Nanobody design against a reactive intermediate/imine deaminase family protein

The surface this nanobody covers on its target, a reactive intermediate/imine deaminase family protein, is made of loops. They come from three separate stretches of the chain and present prolines and glycines among aromatic, aliphatic and polar side chains. All structures and outcomes here are computed, and none has been checked by experiment.

Target sequence: MKFIQTDKAPLPGGHYSQAVVAGGFIFVAGQLPFDAARPGHLAEGVGAQAMQALENVRHVLEAAGASMQHIVNATIFVTDMAHWPEVNRVYAQALKEHRPARTVAVSSQLHYGALVEVQVTAVLAAD

Starting nanobody: QVQLVESGGGLVQPGRSLRLSCAASGYDISDYIMAWYRQAPGKQRELVASISKDGSAYYADSVKGRFTISRDNGKNTVYLQMNSLKPEDTAVYYCNVAMSNYWGQGTQVTVSS

Co-folded model of the target and the binder:
Amino acid sequence: MKFIQTDKAPLPGGHYSQAVVAGGFIFVAGQLPFDAARPGHLAEGVGAQAMQALENVRHVLEAAGASMQHIVNATIFVTDMAHWPEVNRVYAQALKEHRPARTVAVSSQLHYGALVEVQVTAVLAAD
Amino acid sequence: QVQLVESGGGLVQPGRSLRLSCAASGYDISDYIMAWYRQAPGKQRELVASISKDGSAYYADSVKGRFTISRDNGKNTVYLQMNSLKPEDTAVYYCNVAMSNYWGQGTQVTVSS
């Protein structure tokens, strides 16, 4: 298996990798809305956070040799379902016509006071 | 160069209080989330508390109601007030710029009778 790290996404804050490649799949760790170019900066507002989290996902996938179009499953955590309409708009813009399997869940809180976190699984190539 | 220096640790009896300080230099913390982590012997480092630029705080469940994180941007310093200390709070406490490689060297807190 291959462990992915890129300077274009936030460095892991704990005992995990940004992504793991195994069995033809890419398992991307949950991305918080931090900007790697501004350590410690959390994007302001739920829409901006969704954009940043998805951008982090994209950077990690690119480091693994894949793109957003290779996502097969997305899990989106929000701290309040009231955030979901805006998060969904941003998500749809990021994925365009691509429609992976999706779960949306409410978490009572996310680390550092984040409002949204995005975890994805992708495939490197068609079988 | 960025430096984070923790202080205020020590040996205390259960139920007592300590106040940790994290002085930053080479980095203006005013716009960033600052965090306290701790690592007990043989355990993984864990997030204890974080504070956003506007003063909003996150706390791990194990410390809610007992610990308070605060910041003084004028002094470029973050604090952790630790009340009602328990033996389980024994650890090295680290200051960190959230989601970054900027870590302090740590300060030891030991809670024992």

Residues are numbered sequentially along each chain, not by an antibody scheme. Every swap is in the binder, and each variant is compared with the best design so far.

The first variant is D31E, in CDR1. The starting design cannot be placed reliably on the target, so its Asp31 has no known partners. The swap is expected to make no real difference. With the longer acid the placement remains uncertain, and Asp31 stays.

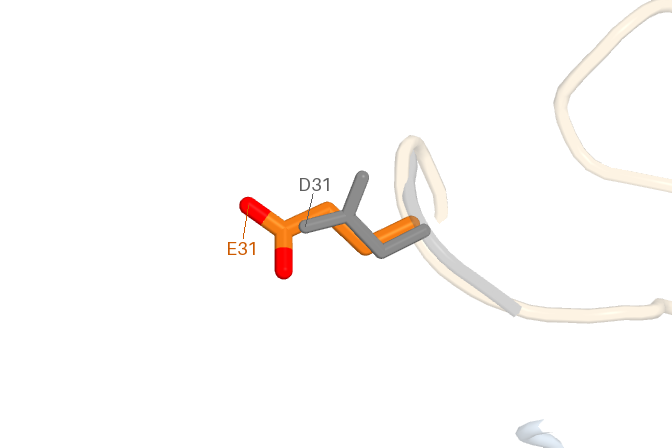
D31E, with the old side chain in gray and the new one in orange; target residues, blue in close-ups, are too distant to appear here. In every panel, a dashed line is a polar contact in that particular model; the text follows the consensus of the predictions, so the two can differ.

Y32V changes the neighboring Tyr32, whose contacts are likewise undefined. This is expected to help greatly, and the variant becomes the best design so far. The nanobody now takes a definite position, with Val32 against the target's Gly40 and His41. A compact side chain probably lets CDR1 approach this loop more easily than an aromatic ring does.

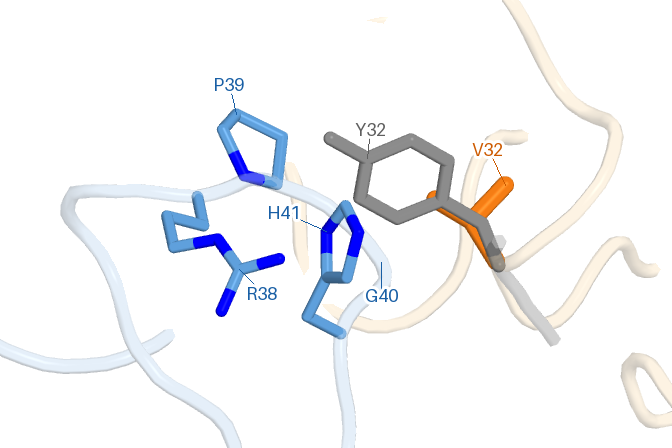
Y32V beside target residues Arg38, Pro39, Gly40 and His41.

D31E is tried again on this background, where Asp31 rests against the target's His41 and hydrogen bonds to it. Predicted binding is about the same, and the swap is not kept. Glu31 still touches His41 but lacks the hydrogen bond, which suggests that this bond contributes little.

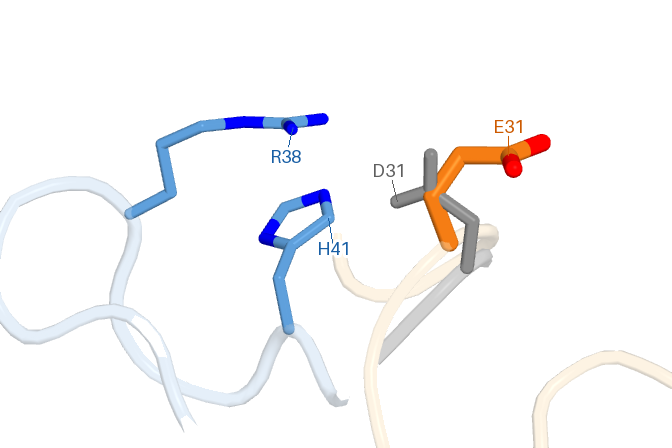
D31E with the target's Arg38 and His41.

M99W alters CDR3, where Met99 lies against the target's Pro10, Phe34 and Tyr112 and shares a backbone hydrogen bond with its Leu11. The swap is expected to hurt badly. Trp99 keeps the packing partners, adds target Gln31 and Leu32, and hydrogen bonds to target Tyr16. However, the backbone bond is gone, and the binder's Tyr37 leaves target Gly13. The rigid indole seems to gain its contacts by shifting the binder out of position.

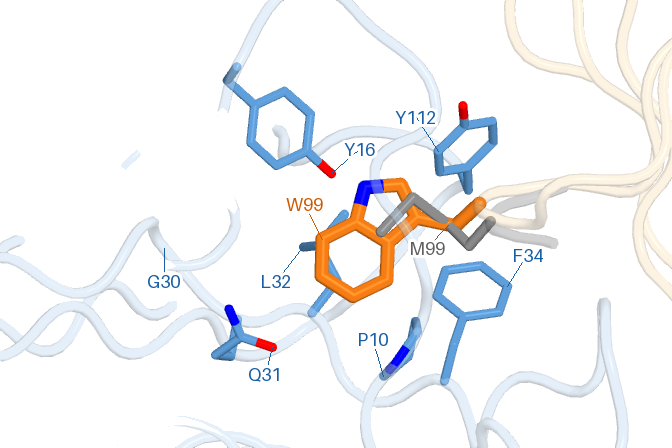
M99W among target residues including Pro10, Tyr16, Gln31, Leu32, Phe34 and Tyr112.

Y27W replaces a CDR1 tyrosine that lies on the target's Pro39 and hydrogen bonds to its backbone. It is expected to hurt. Trp27 retains the packing without the bond, the binder's Val97 loses Pro39, and its Met99 loses the backbone bond to target Leu11. New contacts from binder Tyr58 and Tyr59 to target His111 and Gln109, respectively, do not compensate. The tyrosine hydroxyl may help hold the target loop where CDR3 can also meet it.

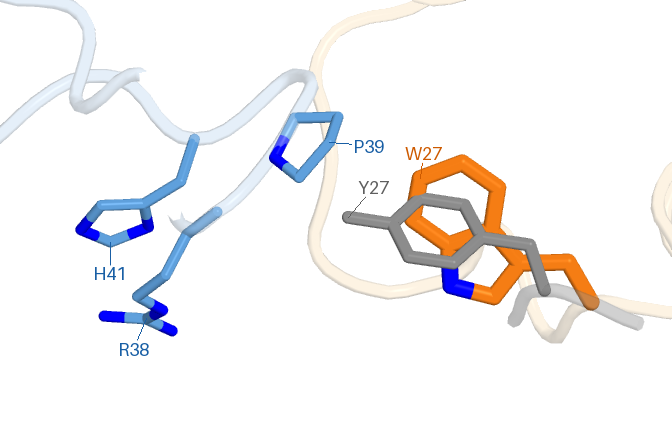
Y27W near Arg38, Pro39 and His41 of the target.

In CDR3, Asn101 touches the target's Leu11, and N101Y puts a ring in its place. The prediction is that this hurts binding. Tyr101 touches the same leucine and finds no further partner, so the contacts do not explain the loss.

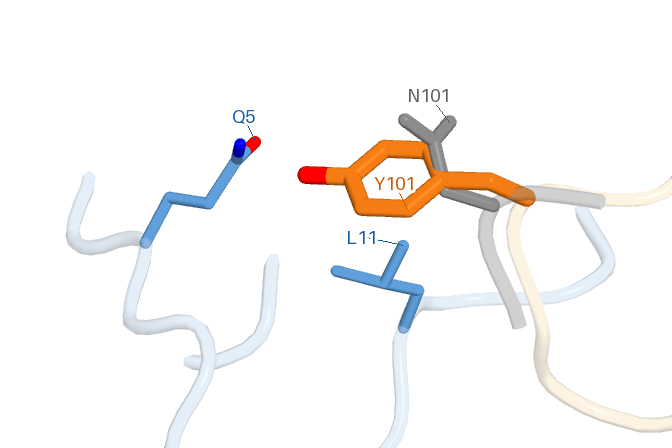
N101Y with target residues Gln5 and Leu11.

V97D changes a CDR3 valine that sits against the target's Pro39. This swap is expected to hurt severely. The nanobody no longer has a dependable placement. A likely reason is that a carboxylate would have to shed water to lie against the proline ring, which offers it no hydrogen bond in return.

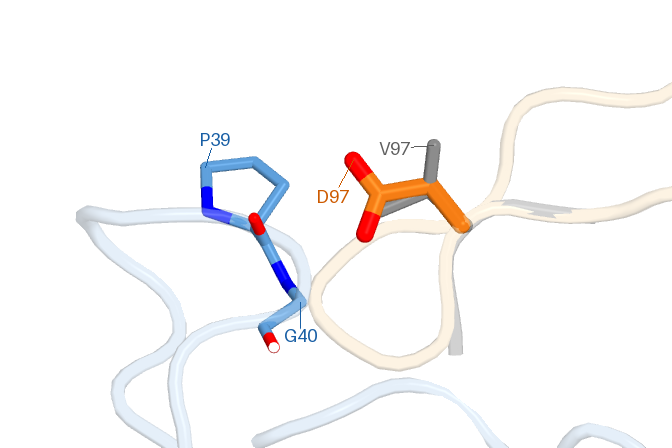
V97D laid onto the earlier design's pose, beside the target's Pro39 and Gly40.

M99K returns to the methionine that meets target Pro10, Phe34 and Tyr112 and bonds to the backbone of target Leu11. It is expected to hurt. Lys99 preserves all of these contacts and adds a hydrogen bond to target Tyr16, while the binder's Tyr58 gains target His111. The cost probably lies in placing a charge among largely nonpolar groups. Both lysine and tryptophan reach Tyr16, yet neither matches methionine.

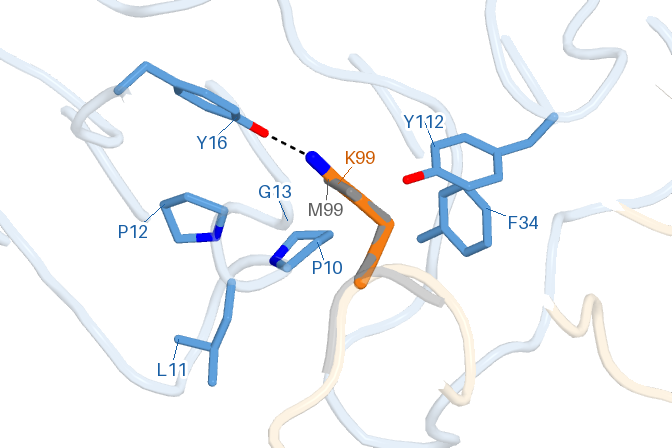
M99K amid target residues including Pro10, Leu11, Tyr16, Phe34 and Tyr112.

I33V shortens a CDR1 residue that contacts the target's Phe34, Leu42 and Tyr112 and pairs its backbone with that of target Gly40. The swap is expected to help, and it is carried forward with Y32V. Val33 keeps every one of those interactions. Elsewhere, binder Tyr37 hydrogen bonds to the backbone of target Gly13, binder Lys53 reaches target Glu44, and binder Tyr58 meets target His111. Removing one carbon may let the surrounding surfaces settle closer together.

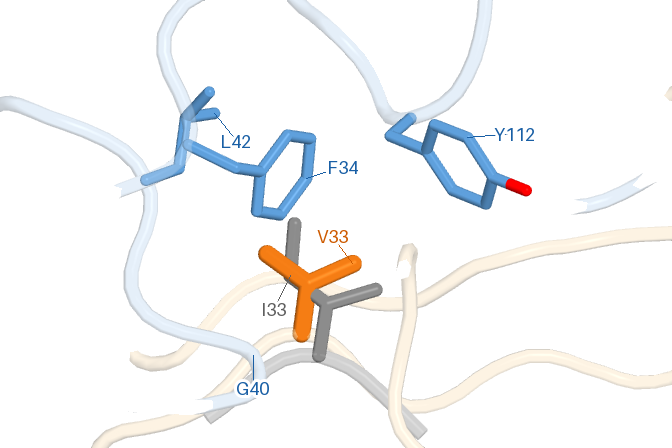
I33V with the target's Phe34, Gly40, Leu42 and Tyr112.

V32Y restores the original tyrosine where Val32 touches target Gly40 and His41. The reversal is expected to hurt, although this time the nanobody keeps a defined position. Tyr32 adds target Pro39 to those contacts, but binder Tyr102 loses that proline and binder Met99 loses target Leu32. The ring appears to take up room at the expense of CDR3.

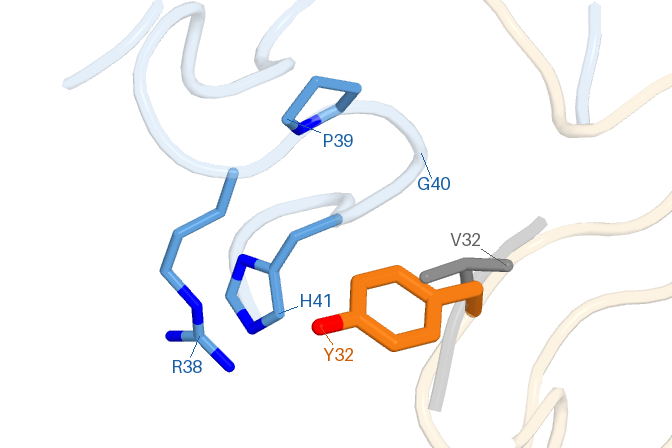
V32Y alongside the target loop from Arg38 to His41.

Ala98 in CDR3 fits against the target's Phe34 and Tyr112 and makes a backbone hydrogen bond with its Gly40. Here A98N is expected to hurt. Asn98 retains only Tyr112, and the binder also loses the packing of Val33 on target Leu42, the hydrogen bond from Tyr37 to target Tyr112, and the packing of Leu47 on target His111. Binder Gln44 and Ser52 do gain hydrogen bonds, to target His15 and the Tyr112 backbone. Changes this widespread suggest that the larger, polar side chain tilts the whole nanobody.

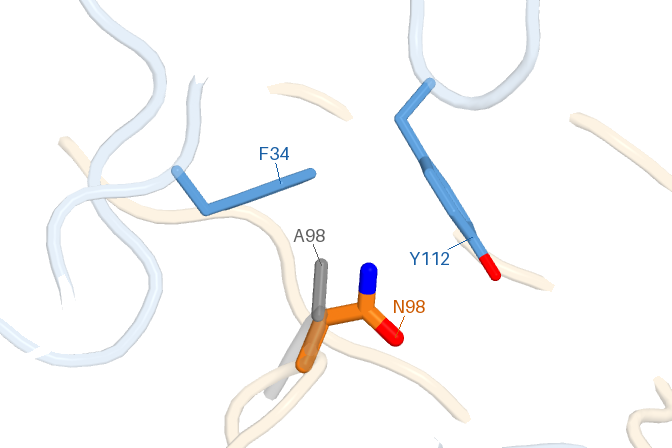
A98N next to target residues Phe34 and Tyr112.

Y58N replaces a CDR2 tyrosine lying across the target's Gln109, Leu110 and His111. It is expected to help, and the best design so far becomes Y32V+I33V+Y58N. Asn58 only grazes target Gln109, Tyr112 and Gly113, so new contacts do not account for the gain. Possibly the ring was crowding this loop.

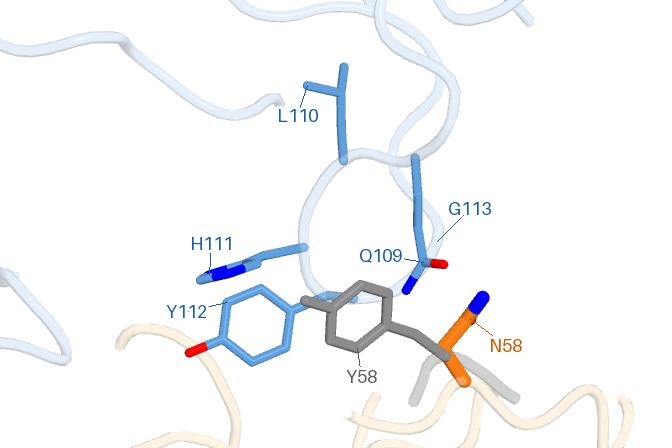
Y58N beside the target stretch from Gln109 to Gly113.

The binder's adjacent Tyr59 just brushes target Gln109, and Y59S removes its ring. Predicted binding is essentially unchanged, so the tyrosine stays. Ser59 makes no consistent contact with the target, as suits a position at the edge of the interface.

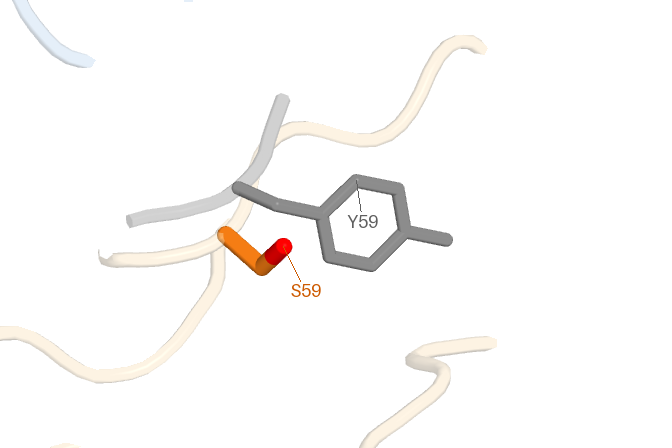
Y59S, with no target residue near enough to be drawn.

S50L enlarges a CDR2 serine that sits against the target's Tyr112. The swap is expected to hurt a great deal. Leu50 still touches that tyrosine, but binder Tyr37 loses its hydrogen bond to it, and binder Val33 and Leu47 part from target Leu42 and His111. The same losses accompany A98N, which suggests that extra bulk beside Tyr112 wedges the surfaces apart.

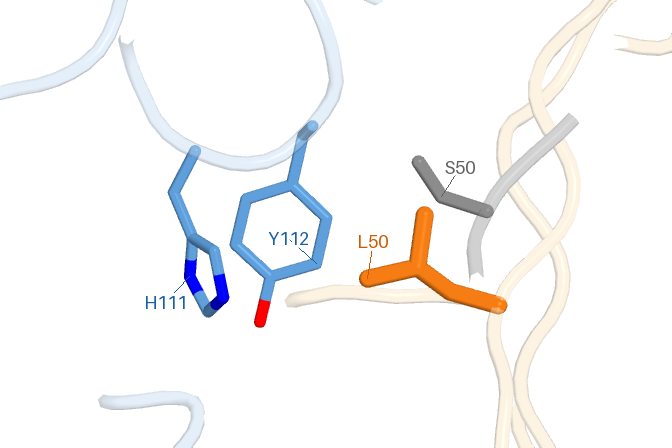
S50L with His111 and Tyr112 of the target.

Y59F takes only the hydroxyl from binder Tyr59, which has that glancing contact with target Gln109. It is expected neither to help nor to hurt, and is not adopted. Phe59 skims Gln109 in the same way. Together with the serine variant, this implies that neither ring nor hydroxyl matters much here.

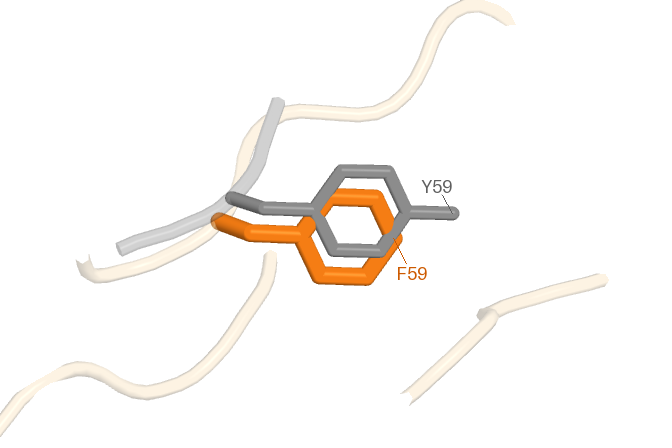
Y59F, shown without target residues because none lies close enough.

A98S adds a hydroxyl to the alanine that contacts target Phe34 and Tyr112 and bonds to the backbone of target Gly40. This is expected to hurt. Ser98 keeps both aromatic partners but, like asparagine, loses the backbone bond. The space seems to suit a side chain that is both very small and nonpolar.

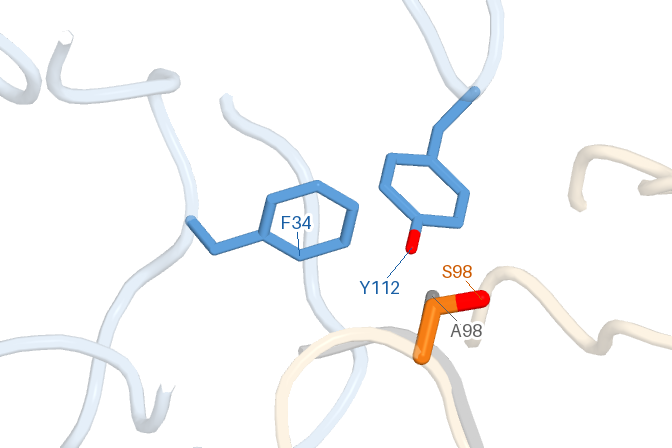
A98S by the target's Phe34 and Tyr112.

S50R puts a long, charged side chain where binder Ser50 meets target Tyr112. It is expected to hurt heavily. Arg50 stays in touch with the tyrosine, while binder Val33, Tyr37 and Leu47 lose the same interactions as with S50L. Since two chemically different residues cause the same disruption, size is the likelier cause.

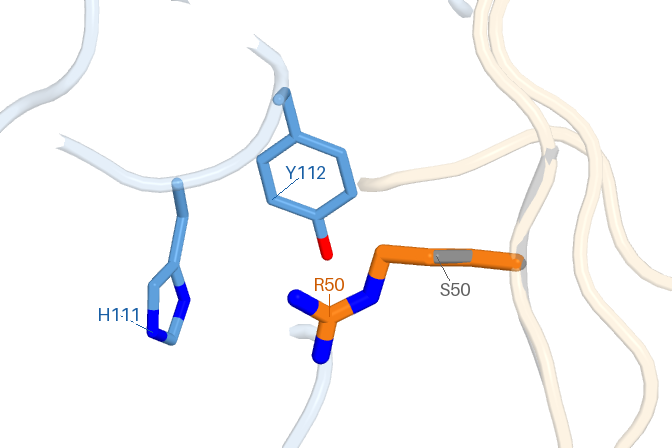
S50R near target His111 and Tyr112, with the old binder laid onto the new pose.

V32I adds a carbon to Val32, which in the best design so far rests on target Gly40. No appreciable change in binding is expected, and valine is retained. Ile32 touches target His41 as well as Gly40. The position apparently tolerates a slightly larger branched side chain without profiting from it.

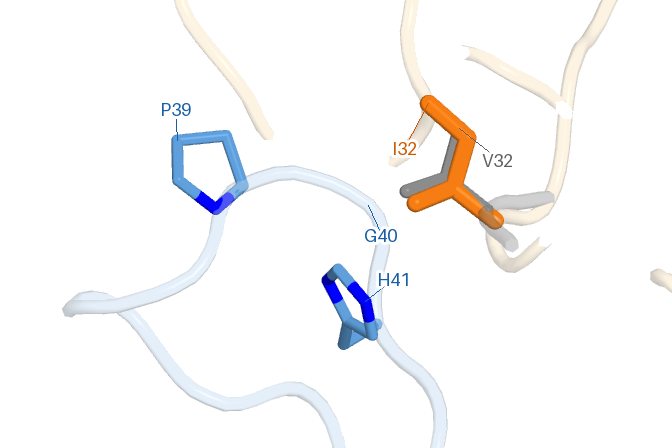
V32I with target residues Pro39, Gly40 and His41.

V32W places an indole at the same contact with target Gly40. The swap is expected to hurt sharply. Trp32 keeps that contact and hydrogen bonds to the backbone of target Pro39, but binder Tyr27 loses both its bond and its packing there, and binder Met99 loses its backbone bond to target Leu11. As with tyrosine, a large ring at position 32 appears to displace other binder residues from the proline.

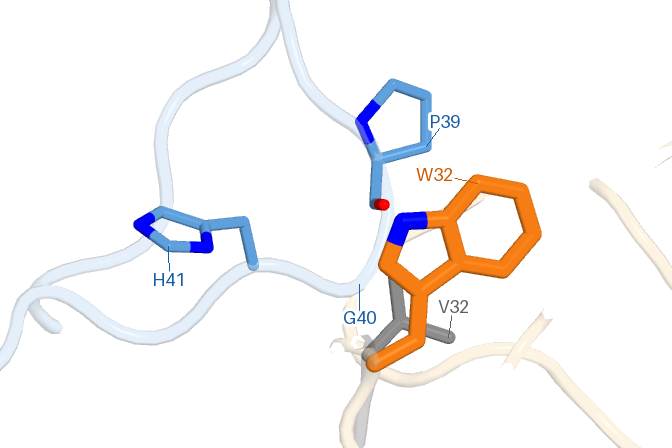
V32W beside the target's Pro39, Gly40 and His41.

The best design overall is Y32V+I33V+Y58N. It has a confidently modelled interface and is predicted to bind far better than the starting nanobody. Each retained swap makes a side chain smaller.

Final nanobody: QVQLVESGGGLVQPGRSLRLSCAASGYDISDVVMAWYRQAPGKQRELVASISKDGSANYADSVKGRFTISRDNGKNTVYLQMNSLKPEDTAVYYCNVAMSNYWGQGTQVTVSS

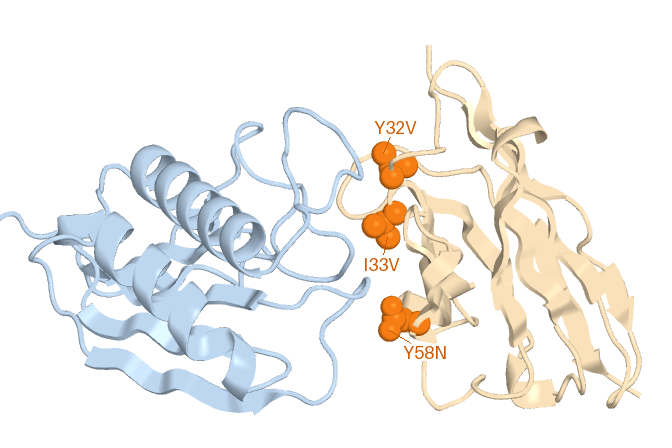
The final complex, with the target in pale blue, the binder in pale orange and the side chains changed by Y32V+I33V+Y58N as orange spheres.

The predictions favor a binder that fits closely around the target's Pro39 and Gly40 and its aromatic pair, Phe34 and Tyr112. Binder Val33 and Ala98 each touch both rings and make a backbone hydrogen bond with Gly40. Binder Met99 extends a flexible, uncharged chain across those rings and target Pro10 and Leu32, while its backbone bonds to target Leu11. The binder's Tyr27, Val97, Ser100 and Tyr102 gather around Pro39, with tyrosine preferred over tryptophan at 27. The framework takes part too, though it is untested by swaps: Tyr37 hydrogen bonds to target Tyr112, Leu47 lies on target His111 and Tyr112, and Gln44 meets target His15. The salt bridge from binder Lys53 to target Glu44 is also untested.

On the binder, the favored choices are valine or isoleucine at 32, valine over isoleucine at 33, serine at 50, alanine at 98, and asparagine over tyrosine at 58 and 101. Positions 31 and 59 are indifferent to the swaps tried. The predictions argue against aromatic rings at 32 or 99, charge at 97 or 99, bulk at 50, and larger polar residues at 98. Above all, they favor small side chains that preserve the close fit and its backbone hydrogen bonds over large ones that add contacts while displacing their neighbors.